User: The target is a class III aminotransferase from Pseudomonadota, possibly just one domain, and the binder is an antibody Fv.

Target: MQQQGAYLQQALHDVLGGLPYVGDTRGRGLFAGVELVCDKERKTAFDPLLKLHAAIKAQCMAHGLLVYPMGGTIDGQRGDHILIAPPFIVSRSELDFVVDTLHKVISEETHKLMRRQP

Starting binder: VH: EVQLQQSGPGLVKPSQTLSLTCAISGDSVTNDDSAWNWIRQSPSRGLEWLGRTYYREKWYNDYAVSVKSRITINPDTSKNQFSLQLNSVTPEDTAVYYCARLRLRRSEDATSLSYDVWGQGTMVTVSS VL: QAVVTQPASVSGSPGQSITISCTGTSSDIRGYFPISWYQQHPGKAPKLIIYEDSKRPSGISYRFSGSKSGNTASLTISGLQAEDEANYYCSSSENVRSFGGGTKVTVL

Here is the predicted structure of the unmutated complex.
Amino acid sequence: MQQQGAYLQQALHDVLGGLPYVGDTRGRGLFAGVELVCDKERKTAFDPLLKLHAAIKAQCMAHGLLVYPMGGTIDGQRGDHILIAPPFIVSRSELDFVVDTLHKVISEETHKLMRRQP
Amino acid sequence: EVQLQQSGPGLVKPSQTLSLTCAISGDSVTNDDSAWNWIRQSPSRGLEWLGRTYYREKWYNDYAVSVKSRITINPDTSKNQFSLQLNSVTPEDTAVYYCARLRLRRSEDATSLSYDVWGQGTMVTVSS
Amino acid sequence: QAVVTQPASVSGSPGQSITISCTGTSSDIRGYFPISWYQQHPGKAPKLIIYEDSKRPSGISYRFSGSKSGNTASLTISGLQAEDEANYYCSSSENVRSFGGGTKVTVL
């Protein structure tokens, strides 16, 4: 559990931390959170009407991953976070699946909201 | 077809409360893909967003900083309406007031928000 | 918050094409949100004419087209007609609490 938690935290930082709309990754052990922001430098939140966290939950579930999305994390209305709490018997390959799936889903859903300049 | 019908007085004395109502047909004020907005327009300020109310498991309000201390927007689910109250008005509040629906759209390649339905507008003059 | 800017006015002759720009002024020019365009005739409410950069709601003439490249969205009105004389506003899905300053289209 302790070594798997360290692996998860490092993998989230390394894989998700570079994404343009991930503002922070944090947690301890096998409990982790990913903050989503629409401007990484200013840390501005997405409009809650976009329901980004709900879209991510639905798409993660479609890939076989259950996450705990949270809206309203800044002021009760704004702020999007994704919570992950794998069981402590989780394998390394299952942690890789978690991180890779989050990367895919976050990238796809934020791309629908905001497209990079060609 | 969704329509927004505005009502309320067009003349308000300074220091009094401006009160307007927007009736919704063809959609529900509780639709979780919609939000219900008040926007005003004057020659000097252009289109100025004032605030919104929307339902997401519970009611939320969001107000422009410039009017936050004076504004209230209330839904009325039984009448399928939402209202604007702006307290302590001055001549600077003279404008055409619009209600508007902000609509969430999702497709395979985009997610967007736009004001797809507007009320007819109410000219409000603040004068002695 | 993201802000968009528009030229104050654009003019054209009947039958020509004109283009109105809507440029983001935020610091991250490598990303952009879907843009909407609104037409407003004098004394009337604004009307949505383009959403998601280039899509037209039902009932909007194909003479109105939208595009976006980089941090700039464009509304093009082809076959310019007298009834196209109006103010045009853009808004970004990033900040729906703000509109562009508006562009007055004059048909010469």

What is the site like?

Advisor: It combines helices and loops. The target's Phe46, Leu49, Leu50 and Leu113 offer hydrophobic surface, bordered by its Asp47, Lys51, Gln77 and Arg115. Every structure and binding effect here is computed, not measured. Numbering is sequential along each chain, and each candidate is compared with the parent sequence, the best design so far.

User: Would heavy-chain R52P with L104R tighten or loosen the grip on the target?

Advisor: Loosen it greatly, the predictions say. In the parent sequence, heavy-chain Arg52 forms a salt bridge with target Asp47, and heavy-chain Leu104 rests against target Leu50 and Lys51. The candidate has no reliable pose. Proline cannot make that bridge, and arginine brings positive charge near the lysine, so either could be responsible.

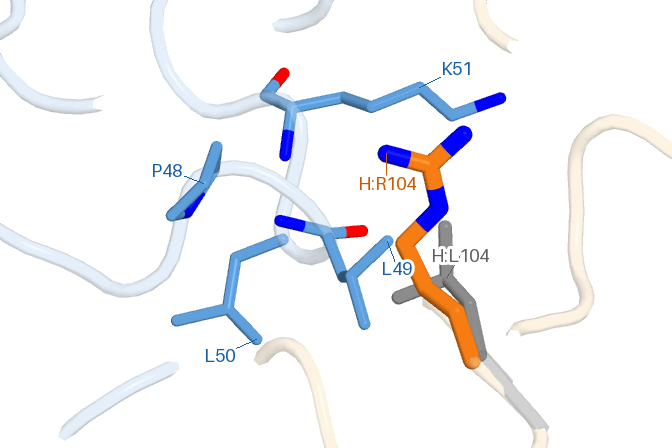
Heavy-chain L104R overlaid on the parent's pose near target Leu50 and Lys51, with the old side chain gray, the new orange and target residues blue. The close-ups each come from a single predicted structure, whose polar contacts are dashed; the text counts only contacts that most of the models share.

User: Tell me whether light-chain E94Q leaves binding better or worse.

Advisor: Neither; predicted binding looks about equal. This CDR-L3 glutamate has no consistent contact, and glutamine only grazes target Cys38, so the charge seems to matter little.

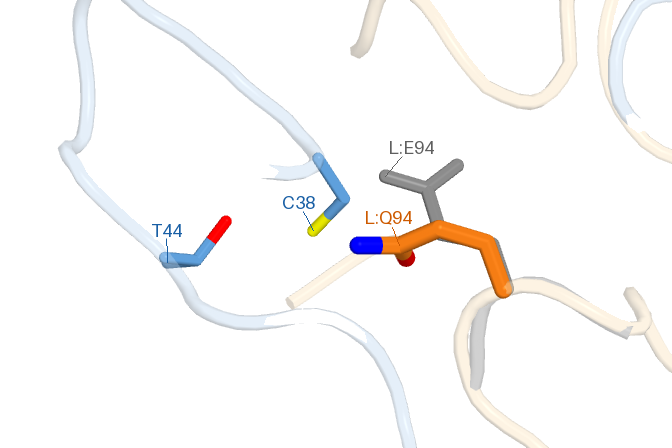
Light-chain E94Q near target Cys38 and Thr44.

User: How do heavy-chain Y54S and L102E affect the thermodynamic favourability of binding?

Advisor: It is predicted to fall sharply. Heavy-chain Tyr54 lies against target Leu49 and hydrogen-bonds to target Gln77, while heavy-chain Leu102 brushes that same leucine. No dependable pose emerges for the candidate. Losing the ring or putting a carboxylate beside a hydrophobic side chain could each be costly.

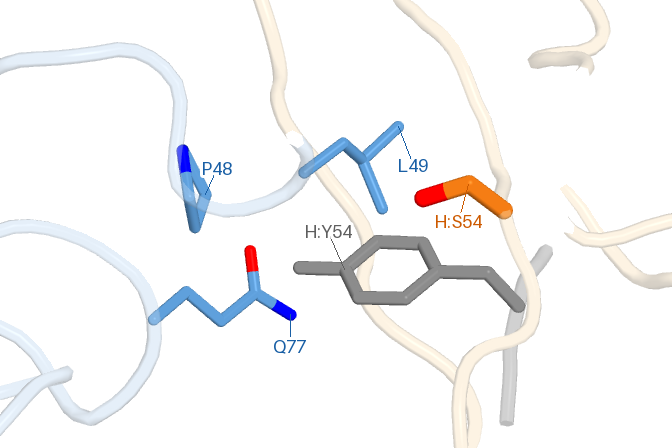
Heavy-chain Y54S near target Pro48, Leu49 and Gln77.

User: Does heavy-chain Y54S with N61D gain or lose affinity?

Advisor: Neither; modelled affinity is about unchanged. Heavy-chain Ser54 gives up the tyrosine's contacts, while heavy-chain Asp61 makes a backbone hydrogen bond to target Gln77, which the asparagine only skims. Since serine is tolerated here, L102E looks the likelier cause of the previous loss, though N61D may be compensating.

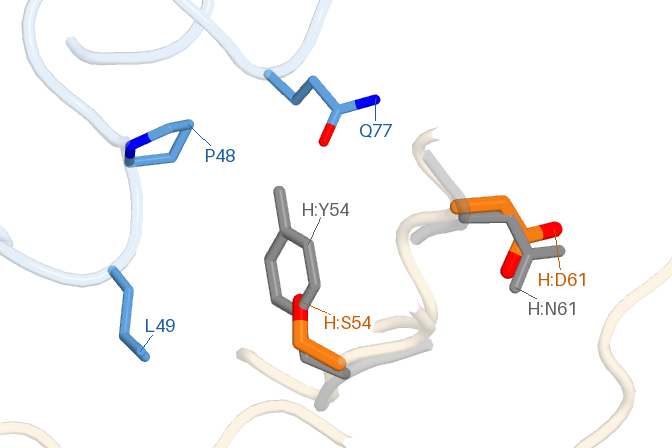
Heavy-chain Y54S and N61D near target Pro48, Leu49 and Gln77.

User: Would heavy-chain R56Q with light-chain F33M tighten or loosen the grip?

Advisor: Tighten it, by prediction, so both edits enter the parent sequence. Heavy-chain Arg56 holds a positive charge close to target Lys51. Glutamine instead packs against that lysine and hydrogen-bonds to the backbone of target Pro48. Light-chain Met33 keeps the phenylalanine's contacts with target Leu113 and Met114 but loses Phe46. Relieving repulsion is a plausible explanation, though neither edit is tested alone.

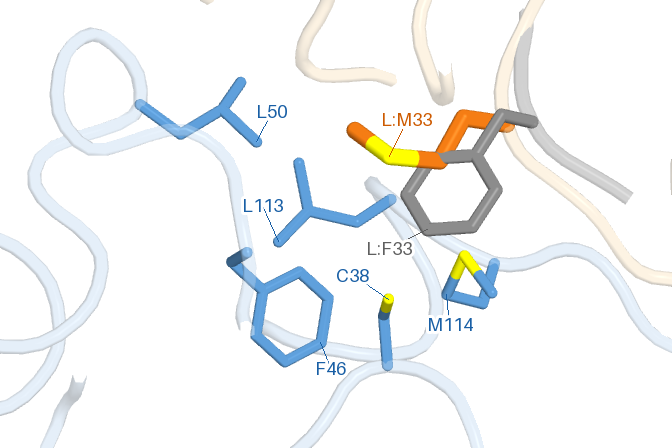
Light-chain F33M among target Phe46, Leu113 and Met114.

User: Do heavy-chain D33E and light-chain Y32K leave binding better or worse?

Advisor: Neither; the computed result is similar. Heavy-chain Glu33 loses the aspartate's salt bridge to target Lys51. Light-chain Lys32 trades the tyrosine's packing on target Met114 for a backbone hydrogen bond with target Arg115. Gains and losses may cancel.

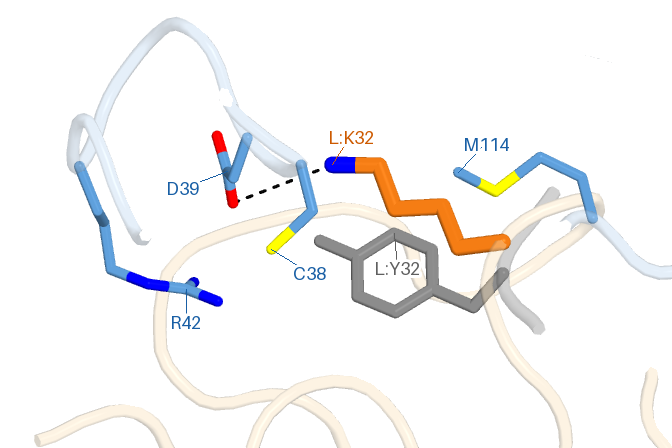
Light-chain Y32K near target Asp39, Arg42 and Met114.

User: How does heavy-chain N61Y affect the favourability of binding?

Advisor: It is essentially unaffected in the prediction. In the current parent sequence, heavy-chain Asn61 hydrogen-bonds through its backbone to target Gln77, and tyrosine does likewise. A backbone contact probably explains the tolerance for different side chains.

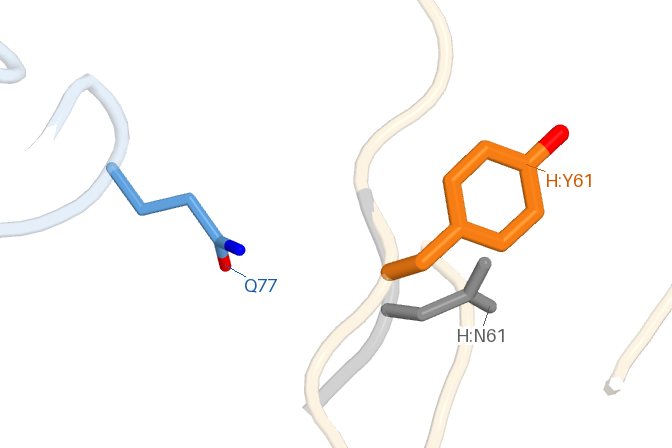
Heavy-chain N61Y beside target Gln77.

User: Does heavy-chain T111W with light-chain M33Y gain or lose affinity?

Advisor: It loses predicted affinity. Heavy-chain Thr111, in CDR-H3, pairs backbone to backbone with target Lys112. Tryptophan drops that bond while reaching target Leu50, Leu113 and Met114. Light-chain Tyr33 exchanges target Leu113 for Cys38, and heavy-chain Leu113 loses target Leu50. The bulkier side chains may disturb the existing fit despite their new contacts, but their effects cannot be separated.

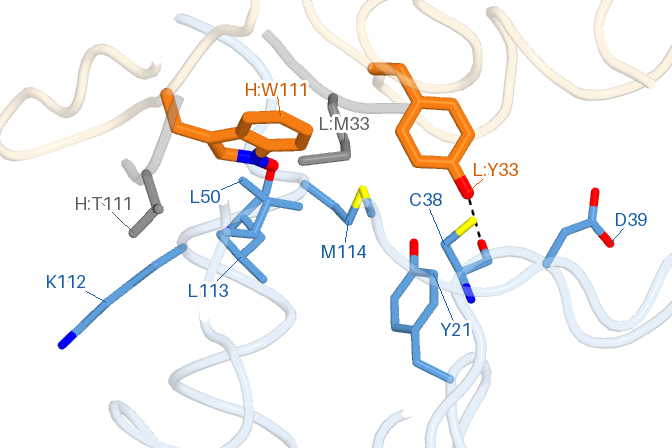
Heavy-chain T111W and light-chain M33Y around target Cys38, Leu50, Lys112, Leu113 and Met114.

User: Would heavy-chain S107T with T111S tighten or loosen the grip?

Advisor: Neither, most likely, going by the model. Heavy-chain Ser111 loses the threonine's packing on target Leu113 but preserves the backbone bond to target Lys112, which may matter more. Heavy-chain position 107 loses only a faint touch on that lysine.

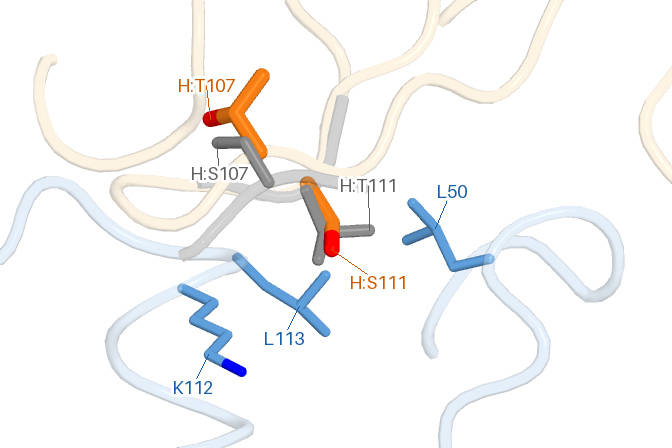
Heavy-chain S107T and T111S near target Leu50, Lys112 and Leu113.

User: Tell me whether heavy-chain R106K with E108D binds better or worse.

Advisor: Neither; binding is predicted to be comparable. Heavy-chain Arg106 hydrogen-bonds to the backbone of target Leu50, and heavy-chain Glu108 grazes target Lys112. Their shorter replacements keep the charges but make no lasting contact, suggesting those interactions contribute little.

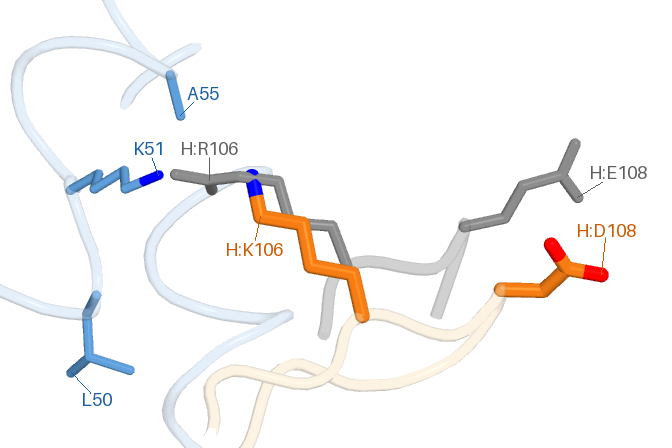
Heavy-chain R106K and E108D near target Leu50, Lys51 and Ala55.

User: How is favourability affected by heavy-chain Y60N with light-chain R30K?

Advisor: The computed value hardly moves. Heavy-chain Asn60 largely gives up the tyrosine's packing against target Gln77. Light-chain Lys30, unlike the arginine, settles against target Pro20 and makes a backbone hydrogen bond to target Tyr21. One change may offset the other.

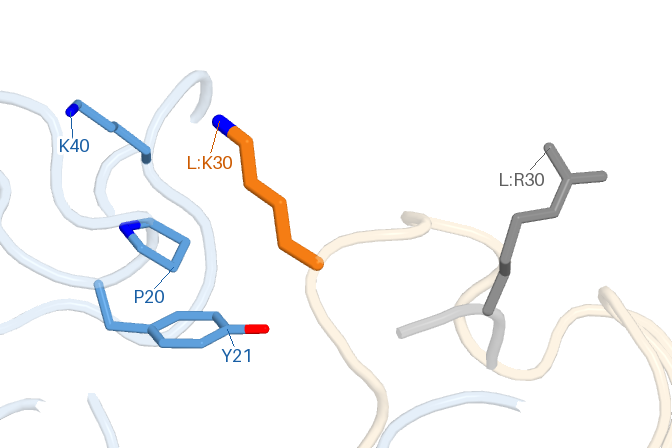
Light-chain R30K near target Pro20, Tyr21 and Lys40, with the parent overlaid on the candidate's pose.

User: Does heavy-chain L113P with light-chain Y32P gain or lose affinity?

Advisor: It is predicted to lose a great deal. Heavy-chain Leu113 spans target Asp47, Leu49 and Leu50, whereas proline reaches only Leu50. Light-chain Pro32 retains just a trace of the tyrosine's contact with target Met114. Proline also restricts the backbone and lacks an amide hydrogen, so either loop might be distorted.

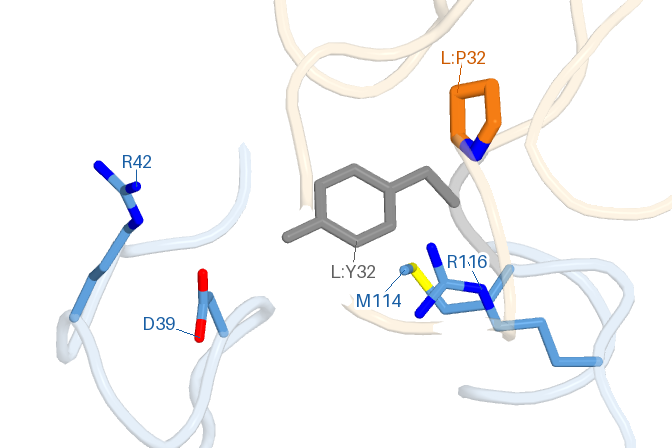
Light-chain Y32P near target Met114 and Arg116.

User: Would heavy-chain D32N with L102I tighten or loosen the grip?

Advisor: Neither, the model suggests. Heavy-chain Asn32 loses the aspartate's salt bridge to target Lys51 but keeps its backbone hydrogen bond. Heavy-chain Ile102 touches target Leu49 less than leucine does, while heavy-chain Arg52 and Tyr54 regain contact there, perhaps compensating.

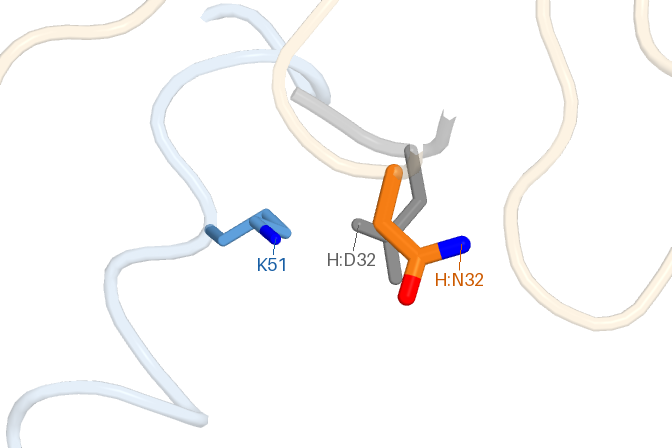
Heavy-chain D32N beside target Lys51.

User: Does light-chain S93T leave binding better or worse?

Advisor: Better, as predicted, and the edit joins the parent sequence. This CDR-L3 serine has no stable contact, whereas threonine packs against target Leu50, presumably helped by its extra methyl group. Light-chain Met33 also shifts from target Met114 to Cys38 and Phe46, and heavy-chain Asp62 gains a salt bridge with target Arg78. As the only edit, S93T earns the credit.

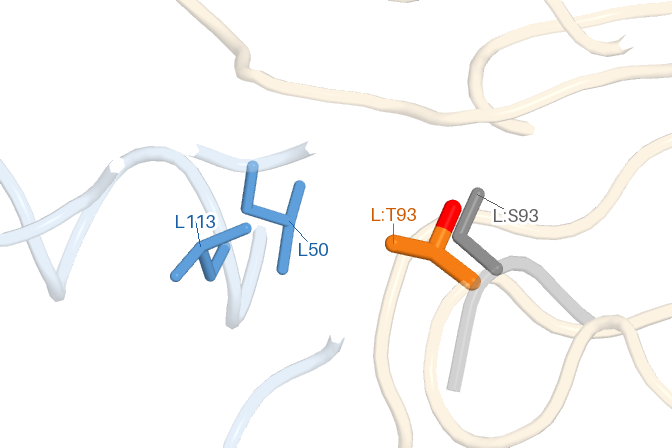
Light-chain S93T near target Leu50 and Leu113.

User: How do heavy-chain A35G and light-chain P34F affect favourability?

Advisor: It goes up in the prediction, and both edits are carried forward. Light-chain Pro34, in CDR-L1, contacts only target Leu113. Phenylalanine covers target Leu113, Met114 and Arg115, and forms a backbone hydrogen bond with that leucine, plausibly through the amide hydrogen proline lacks. Heavy-chain position 35 only grazes target Leu49 either way. The contacts point toward P34F, but no candidate isolates it.

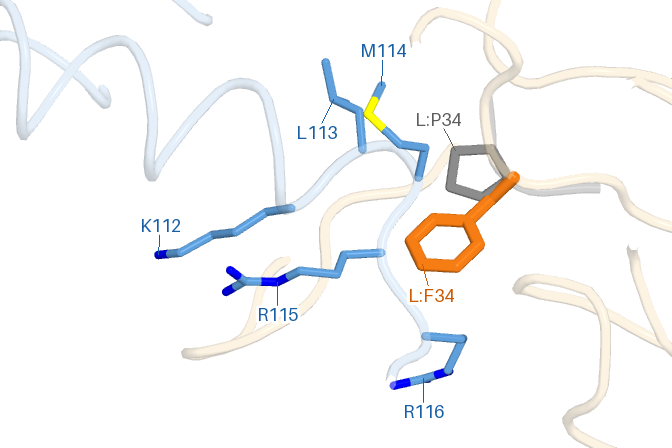
Light-chain P34F against target Leu113, Met114 and Arg115.

User: Does heavy-chain A110I with light-chain R30G gain or lose affinity?

Advisor: It loses modelled affinity, so the parent sequence stays. Heavy-chain Ile110 only brushes target Lys112, as alanine does, and light-chain Gly30 gives up the arginine's faint contacts with target Tyr21 and Met114. These small changes do not explain the loss well; altered loop flexibility is one possibility.

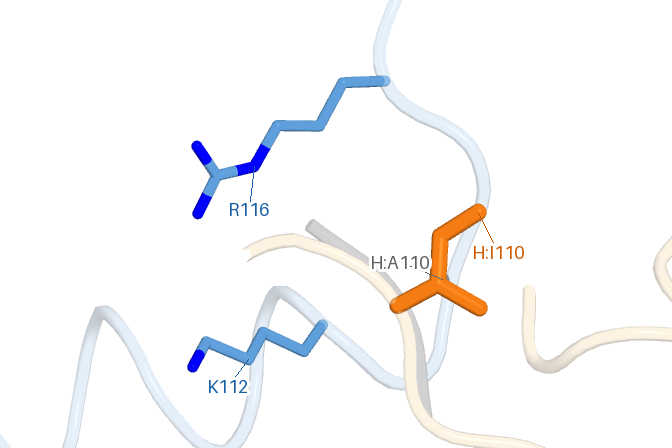
Heavy-chain A110I near target Lys112 and Arg116.

User: Which design is best overall?

Advisor: The one carrying heavy-chain A35G and R56Q with light-chain F33M, P34F and S93T. It is predicted to bind far better than the start, with moderate confidence in its interface.

Final sequence: VH: EVQLQQSGPGLVKPSQTLSLTCAISGDSVTNDDSGWNWIRQSPSRGLEWLGRTYYQEKWYNDYAVSVKSRITINPDTSKNQFSLQLNSVTPEDTAVYYCARLRLRRSEDATSLSYDVWGQGTMVTVSS VL: QAVVTQPASVSGSPGQSITISCTGTSSDIRGYMFISWYQQHPGKAPKLIIYEDSKRPSGISYRFSGSKSGNTASLTISGLQAEDEANYYCSSTENVRSFGGGTKVTVL

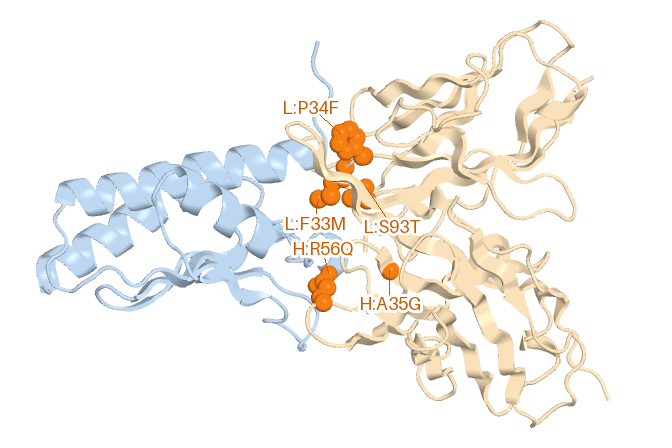
The final complex, with the target pale blue, the binder pale orange and side chains that differ from the start as orange spheres.

User: What does this target want from a binder?

Advisor: The predictions favor hydrophobic cover for target Leu49 and Leu50, supplied by heavy-chain Leu102, Leu104 and Leu113 and the small, branched light-chain Thr93. Around target Leu113, they favor flexible methionine at light-chain 33, an aromatic residue with a free backbone amide at light-chain 34, and a small residue at heavy-chain 111 that keeps the backbone bond to target Lys112.

Among polar contacts, they favor retaining heavy-chain Arg52 opposite target Asp47 and neutral glutamine at heavy-chain 56 beside target Lys51. Heavy-chain Asp32 and Asp33 also pair with that lysine, though either salt bridge seems dispensable on its own.

They disfavor charge at heavy-chain 102 or 104, proline at heavy-chain 52 or 113 or light-chain 32, bulky rings at heavy-chain 111 and light-chain 33 together, and heavy-chain A110I with light-chain R30G. Each warning comes from paired edits, so the individual culprits remain uncertain.